The target was mL67, also called Mhr1, a protein of the large mitochondrial ribosomal subunit in Schizosaccharomyces pombe. Its site was mostly helical, with short loops and many polar and charged side chains.

The target sequence: MLEKNKYLYIFRHIQTNQVLLSQGNVLKKTALFQLPYPLQKPVAPNGMRPAKLRKDHWVPLLKVEFPNESMFQSVFMQLLNYRKYRSVQPLTSDLLKLPIPVRRRKIMRQEVPNTIADLADILNKEKFPENSVRLQLSDKSDSEYADWPPSVQIDSEEIKLSRGFREKTTVDEAR

The starting binder, an antibody Fv: VH: QVTLKESGPTLVKPTQTLTLTCTFSGFSLYKYGVGVAWIRQPPGKALEWLAHIQWDDDKRYYPALKNRLTITKDTSKNQVVLTMTNMDPVDTATYYCARLRWKYSSGYFDYWGQGTLVTVSS VL: EIVLTQSPDFQSVTPKEKVTITCRASQSIGYYIHWYQQKPDQYPKLLIKYAHSSFMGVPSRFSGSGSGTDFTLTINSLEAEDAATYYCQQQESEPLTFGQGTKVEIK

Folding the sequences together gives this model.
């Protein structure tokens, strides 16, 4: 049964904390186009966009269930636009003074909080019915990055790898 | 709901050390990208940033005052403390704590405490 | 240190009229400017972040524009509750600095 397009799935890179937005519970290789060229050195071992997506580098961050597909599409497109807008803005002079590796690390560490804040900003501006948007997080404390409108119901249960986007593997444990 | 509240003395004599505590709720300093700042406002005058502390314990101070300021945090108690030495009547101001929404190296202040007026006089 | 100069220092405006407040930076700050409203005897409240982006709960009559060195806060139809002092703040470079403020009164 195909998953209805009323669900937003967000993934986080296990090492860099970069973020990918998805319409499905499994990332497609085309999601990597969300990462800037050629500024994605930390995502791939050689500093380039990775050729494939199967190494368990991406774990669930959050899942959102919208009332319908139209609302999902609206929020999804706005999230992509927020990220694109932010990615093309000049960096501050204080940040530009840092060595490039340090600078990139600081930028990437903000992707999770920025993405969560963008989502909440969009939902606060939309006029959704109370409790009509269900939010589930892998780490409930991540809800602290934003202030949520009454339309959002935060699920008490965290996403678990065996019940969420992918199964936990022996590779993850071997780290 | 995010809230912040300042506490400490409202009257201080010149040369004394001021210690102010910011107690906050609705967010935590364990997560990256968040900080707490101290900003003051002399009566009838503009806002002046003094210091801030981030989730990773990075601390920043207004350069002209850095030898007089110390900022610390107790993340488990949701508290941030500012200490300012050698107080002078020109330091009379309302002192605010505010949540810093940090982006990269600095940021904006999205939620503020109510402020506490500190008067410095003999 | 980046100096932010606001204009005018003071405005007295008839209700429903447009208010324009400018903030000029001593050097380019990109879009790294934020606007705050401080009503009498109250703490400041964030209105606009990153030059254009309204903060949560801010009425649609408030908007921000500009980039580089010249920025504008606009209230397109002034309401009685908008009587306040307005401050710009830059995050481009530490130390973080505020403008001197623009006081808006209702006629």
């Amino acid at each position: 049964m195909l998953e209805k397009n009323k669900y937003l799935y967000i993934f986080r890179h296990i090492q860099t904390n970069q973020v990918l937005l998805s319409q499905g519970n499994v990332l497609k290789k085309t999601a990597l186009f969300q990462l800037p060229y050629p500024l994605q050195k930390p995502v791939a071992p050689n500093g380039m966009r990775p050729a494939k997506l199967r190494k368990d580098h991406w774990v669930p961050l959050l899942k959102v269930e919208f009332p319908n597909e139209s609302m999902f599409q609206s929020v999804f497109m706005q999230l992509l636009n927020y990220r694109k807008y932010r990615s093309v803005q000049p960096l501050t002079s204080d940040l530009l003074k840092l060595p490039i590796p340090v600078r990139r690390r600081k930028i990437m560490r903000q992707e999770v909080p920025n993405t969560i804040a963008d989502l909440a900003d969009i939902l606060n501006k939309e006029k959704f019915p109370e409790n009509s948007v269900r939010l589930q997080l892998s780490d409930k404390s991540d809800s602290e990055y934003a202030d949520w409108p009454p339309s959002v119901q935060i699920d008490s249960e965290e996403i678990k790898l065996s019940r969420g986007f992918r199964e936990k593997t022996t590779v993850d444990e071997a780290r | 709901q995010v809230t912040l509240k300042e506490s400490g003395p409202t009257l201080v004599k010149p040369t004394q050390t001021l210690t102010l505590t910011c107690t906050f709720s609705g967010f935590s300093l364990y997560k990256y990208g968040v900080g707490v700042a101290w900003i003051r406002q002399p009566p009838g005058k503009a806002l002046e940033w003094l210091a801030h502390i981030q989730w990773d314990d990075d601390k920043r101070y207004y350069p002209a005052l850095k030898n007089r300021l110390t900022i610390t945090k107790d993340t488990s108690k949701n508290q941030v403390v500012l200490t300012m030495t050698n107080m002078d009547p020109v330091d009379t101001a309302t002192y605010y704590c505010a949540r810093l929404r940090w982006k990269y190296s600095s940021g904006y202040f999205d939620y503020w405490g109510q402020g506490t007026l500190v008067t410095v006089s003999s | 240190e980046i100096v932010l100069t606001q204009s005018p220092d003071f405005q007295s405006v008839t209700p429903k009229e447009k208010v324009t407040i400018t903030c000029r930076a001593s050097q380019s700050i990109g879009y790294y400017i934020h606007w705050y409203q401080q009503k009498p005897d109250q703490y400041p409240k964030l209105l606009i972040k990153y030059a254009h982006s309204s903060f949560m709960g801010v009425p649609s009559r408030f908007s921000g524009s500009g980039s580089g060195t010249d920025f504008t806060l606009t209230i397109n139809s002034l309401e009685a509750e908008d009587a306040a002092t307005y401050y710009c703040q830059q995050q481009e470079s530490e130390p973080l600095t505020f403008g001197q403020g623009t006081k808006v009164e209702i006629k």

Residues are numbered sequentially along each chain. Every structure and every effect on binding described here was predicted by computation, and none was measured. Each trial was built on the best design so far, the incumbent, and compared with it.

The first trial put tryptophan in place of light-chain Gln91, and the modelled interface improved greatly. Glutamine had only grazed the target's Thr92, and tryptophan did little more, brushing Thr92 and Asp94, so the local contacts did not explain the gain. Several heavy-chain contacts shifted, which suggests that the large ring may have adjusted how the loops sat on the target. This variant became the incumbent.

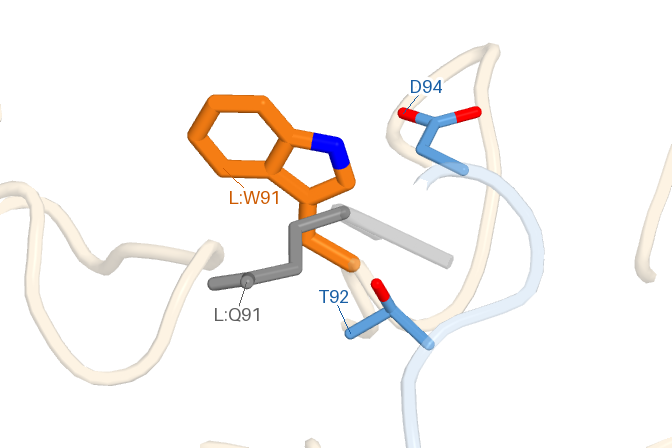
Tryptophan (orange) in place of light-chain Gln91 (gray), with target Thr92 and Asp94 in blue. The close-ups each come from a single predicted structure, whose polar contacts are dashed; the text follows the consensus of the predictions, so the two can differ.

The second trial combined histidine in place of heavy-chain Lys31, isoleucine in place of light-chain Tyr32 and glutamine in place of light-chain Glu92. The modelled interface deteriorated sharply. In the incumbent, the lysine had formed a salt bridge with target Asp147, the tyrosine had hydrogen-bonded to the backbone of target Pro90, and the glutamate to target Ser93. The variant could not be placed reliably on the target, and no single change could be blamed.

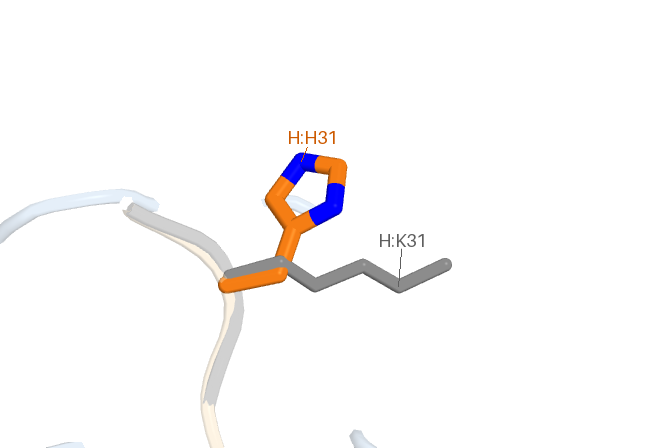
Histidine in place of heavy-chain Lys31, with the old binder laid onto the new pose.

Next came threonine in place of heavy-chain Ser106, leucine in place of light-chain Tyr32 and aspartate in place of light-chain Glu92. Again the modelled interface deteriorated severely, leaving no trustworthy pose to inspect. The serine had made only glancing contact with target Thr92. This trial and the previous one both removed the tyrosine, whose ring lay against that threonine, making its loss a plausible but unproven cause.

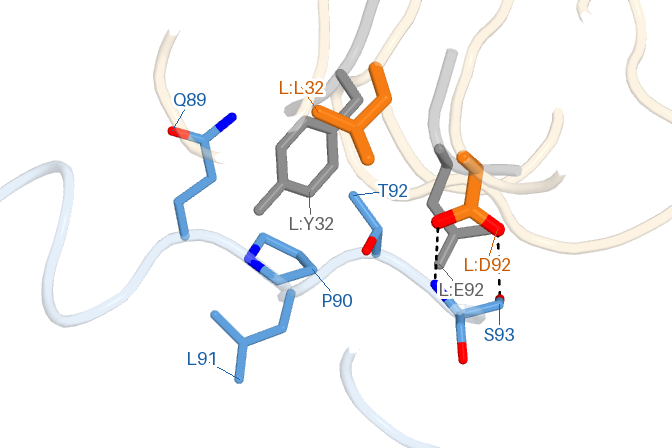
Aspartate in place of light-chain Glu92 and leucine in place of light-chain Tyr32, with target residues Gln89 through Ser93.

With phenylalanine in place of heavy-chain Tyr32, glutamine in place of heavy-chain Tyr104 and asparagine in place of light-chain Glu94, the modelled interface deteriorated greatly. Phenylalanine kept the contacts with target Pro113 and Tyr145, and asparagine turned a like-charge encounter with target Asp94 into a hydrogen bond. Suspicion therefore fell on position 104, where tyrosine had rested against target Arg86, Asn114 and Asp118, while glutamine lay toward Leu95 and Gln110. None of these changes was kept.

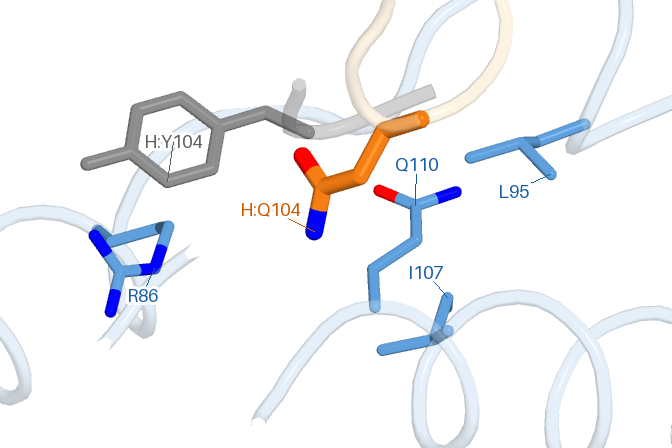
Glutamine in place of heavy-chain Tyr104, with the old binder laid onto the new pose and target Arg86, Leu95, Ile107 and Gln110 drawn.

The fifth trial made three light-chain changes: methionine in place of His52, tyrosine in place of Met56 and aspartate in place of Glu92. The modelled interface improved slightly. Positions 52 and 56 kept their respective target partners, Tyr85 and Asn124. Aspartate preserved the hydrogen bonds to target Ser93, settled against Thr92 and added a backbone hydrogen bond with Asp94. The shorter acid may have let the two backbones draw closer, though its contribution was not isolated. All three changes were carried forward.

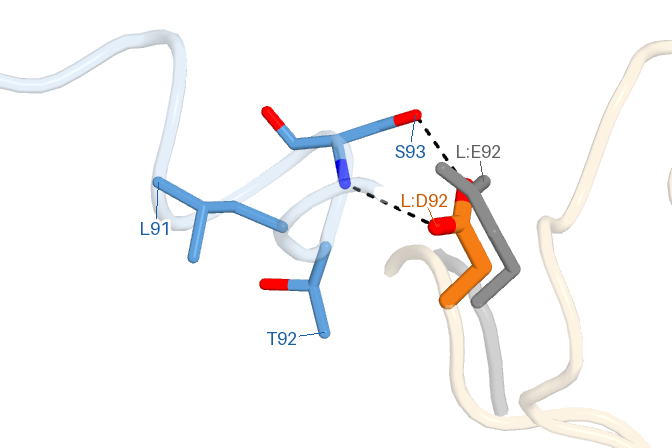
Aspartate in place of light-chain Glu92, beside target Leu91, Thr92 and Ser93.

Asparagine in place of light-chain Ser53 left the modelled interface about the same. Serine had hydrogen-bonded to target Lys125, and the longer amide reached Asp121 as well. Hydrogen bonds lost elsewhere may have offset that addition, and the incumbent stood.

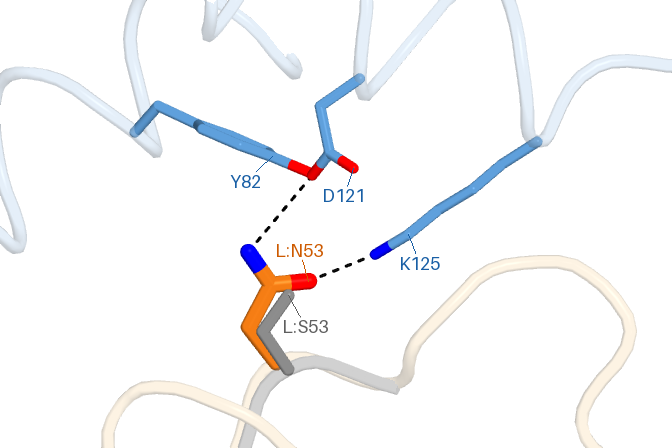
Asparagine in place of light-chain Ser53, with target Tyr82, Asp121 and Lys125.

When alanine was put in place of heavy-chain Tyr104, the modelled interface deteriorated. The backbone hydrogen bond to target Asn114 survived, but a methyl group could replace neither the ring's contacts with Arg86, Asn114 and Asp118 nor the hydrogen bond to Asp118. This single change supported the suspicion from the fourth trial, and tyrosine stayed.

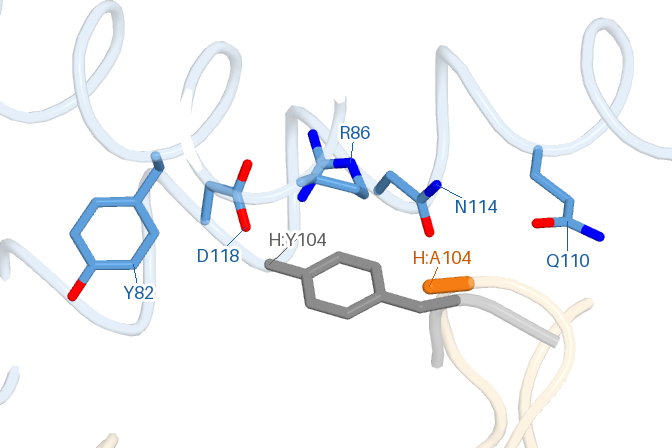
Alanine in place of heavy-chain Tyr104, among target Tyr82, Arg86, Gln110, Asn114 and Asp118.

The eighth trial, aspartate in place of light-chain Ser53, made no appreciable difference to the modelled interface. The hydrogen bond to target Lys125 became a salt bridge, and a contact with Tyr82 appeared, but the new carboxylate also sat near target Asp121. Attraction and repulsion may have cancelled on this patch of mixed charge. Serine was retained.

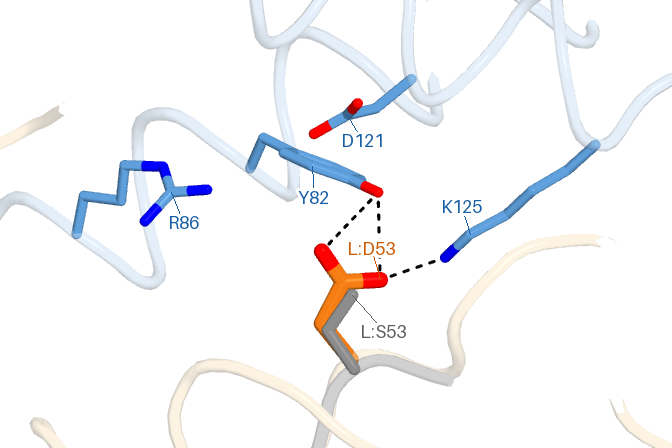
Aspartate in place of light-chain Ser53, with target Tyr82, Arg86, Asp121 and Lys125.

With asparagine in place of heavy-chain Lys103, the modelled interface improved. Lysine had touched target Ala117 and formed a salt bridge with Asp118, whereas asparagine hydrogen-bonded to Asn114. Meanwhile, heavy-chain Tyr104 and light-chain Tyr31 both gained hydrogen bonds to target Arg86. Removing a positive charge from that arginine's neighbourhood may have been worth more than the salt bridge. This variant became the incumbent.

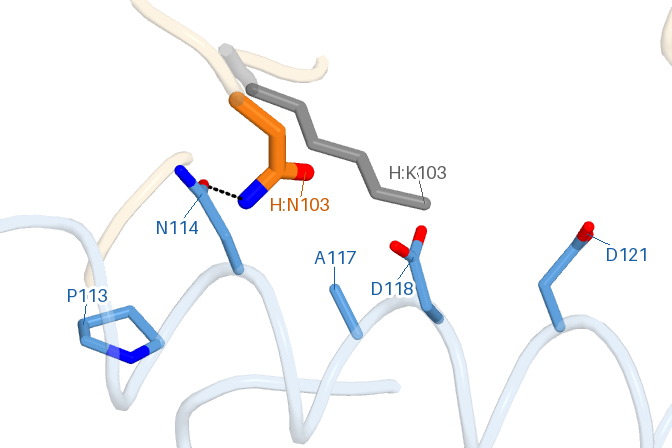
Asparagine in place of heavy-chain Lys103, with target Pro113, Asn114, Ala117, Asp118 and Asp121.

Histidine was then tried in place of heavy-chain Asn103, and the modelled interface held level. Where asparagine had simply hydrogen-bonded to target Asn114, the ring lay against Asn114 and Ala117 and bonded to Asp118 and the Asn114 backbone. However, heavy-chain Tyr104 lost contacts, including its bond to target Arg86, so one residue seemed to gain at its neighbour's expense. Asparagine remained.

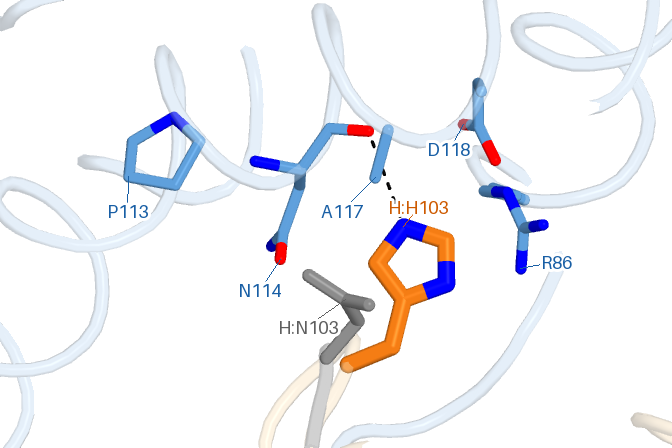
Histidine in place of heavy-chain Asn103, with target Arg86, Pro113, Asn114, Ala117 and Asp118.

Leucine in place of light-chain Asp92 made the modelled interface deteriorate. Of aspartate's contacts with target Thr92, Ser93 and Asp94, only a bond between backbones at Ser93 remained. Leucine has a similar branched shape but no side-chain oxygens, so this spot appeared to need a hydrogen-bonding partner. The change was dropped.

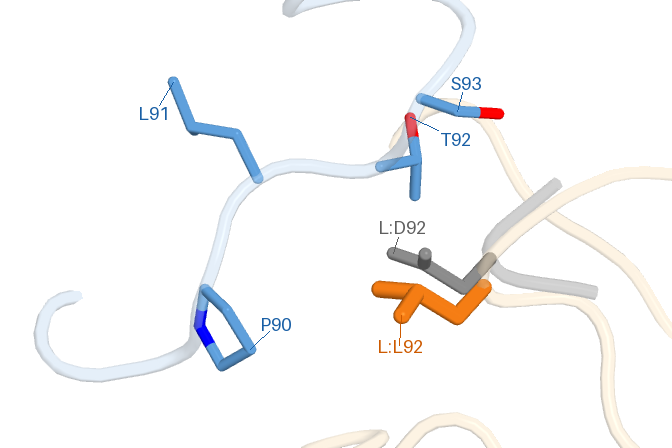
Leucine in place of light-chain Asp92, beside target Pro90, Leu91, Thr92 and Ser93.

The twelfth trial put valine in place of heavy-chain Arg101, with the modelled interface essentially unchanged. Arginine had hydrogen-bonded to the backbone of target Tyr145, while valine found no lasting partner on the target. That bond apparently contributed little, although the incumbent kept its arginine.

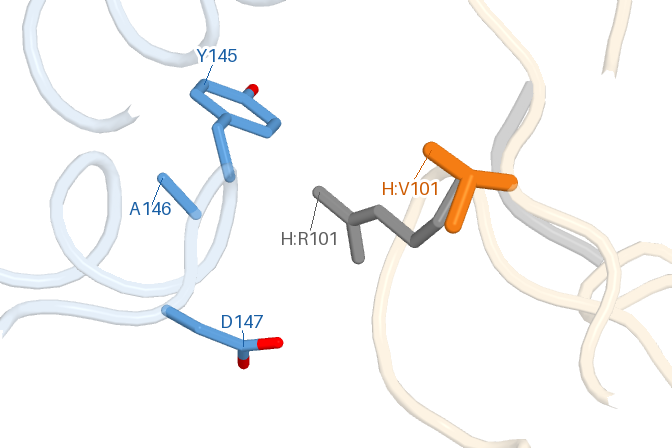
Valine in place of heavy-chain Arg101, with target Tyr145, Ala146 and Asp147.

Aspartate in place of light-chain Ser54 also left the modelled interface much as it was. Both residues bonded to target Lys125 through their own backbone, which probably explains why the side chain mattered so little. The incumbent stood.

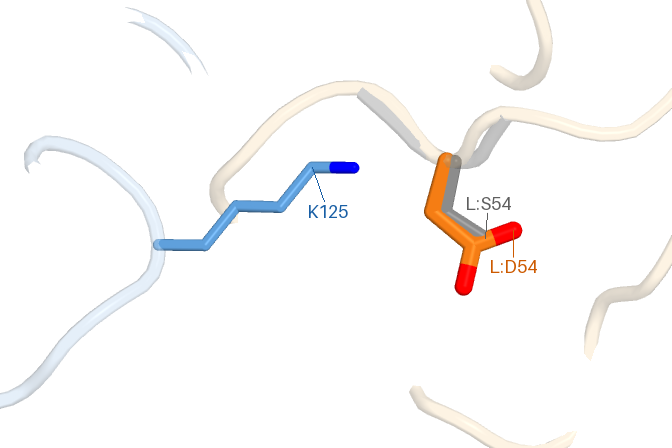
Aspartate in place of light-chain Ser54, next to target Lys125.

With tyrosine in place of heavy-chain Asn103, the modelled interface stayed about level, and the change was not adopted. Tyrosine gave up the bond to target Asn114, leaned on Ala117 and reached the backbone of Tyr145. Asparagine, histidine and tyrosine thus fared alike through different contacts, suggesting that being rid of lysine mattered more than any particular bond.

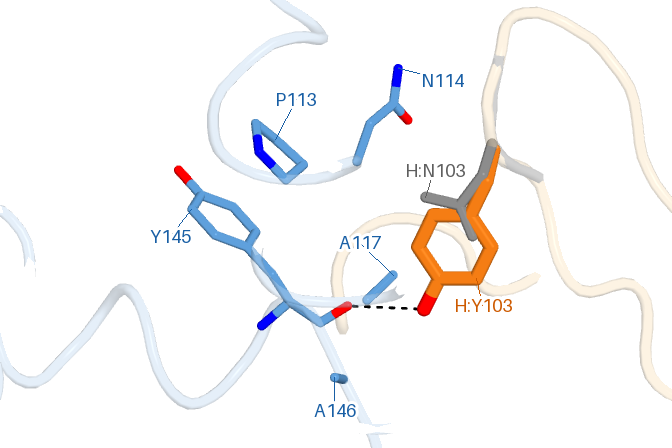
Tyrosine in place of heavy-chain Asn103, with target Pro113, Asn114, Ala117, Tyr145 and Ala146.

The best design of the series was therefore the one from the ninth trial, carrying light-chain Met52, Tyr56, Trp91 and Asp92 together with heavy-chain Asn103. Its modelled interface was greatly improved over the start and was predicted with confidence.

Its sequence: VH: QVTLKESGPTLVKPTQTLTLTCTFSGFSLYKYGVGVAWIRQPPGKALEWLAHIQWDDDKRYYPALKNRLTITKDTSKNQVVLTMTNMDPVDTATYYCARLRWNYSSGYFDYWGQGTLVTVSS VL: EIVLTQSPDFQSVTPKEKVTITCRASQSIGYYIHWYQQKPDQYPKLLIKYAMSSFYGVPSRFSGSGSGTDFTLTINSLEAEDAATYYCQQWDSEPLTFGQGTKVEIK

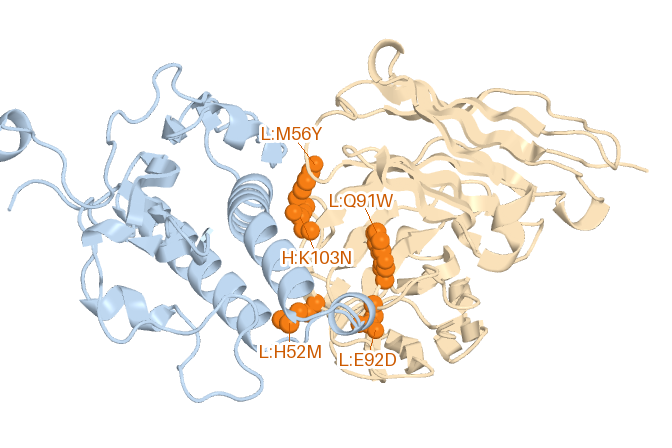
The whole final complex, with the target pale blue, the binder pale orange and the side chains that differ from the start as orange spheres.

So what did this target want from a binder? On the light-chain side, the predictions favored tryptophan at 91, despite its scant direct contact, and a polar residue such as aspartate at 92 to hydrogen-bond with target Ser93. They probably also favored tyrosine at 32 against the target's Pro90 to Thr92 loop, though it was never changed alone. On the heavy-chain side, they favored tyrosine at 104, spanning target Arg86 and Asp118, beside an uncharged residue capable of hydrogen bonding at 103. Heavy-chain Lys31 and Arg99 supplied salt bridges to target Asp147, but their individual worth was untested.

The predictions argued against lysine at heavy-chain 103, stripping the ring from heavy-chain 104, and a hydrophobic side chain such as leucine at light-chain 92. They were indifferent to the changes tried at light-chain 53 and 54 and heavy-chain 101. On this polar surface, an added hydrogen bond or salt bridge had to be weighed against the nearby charges and the neighbouring contacts it disturbed.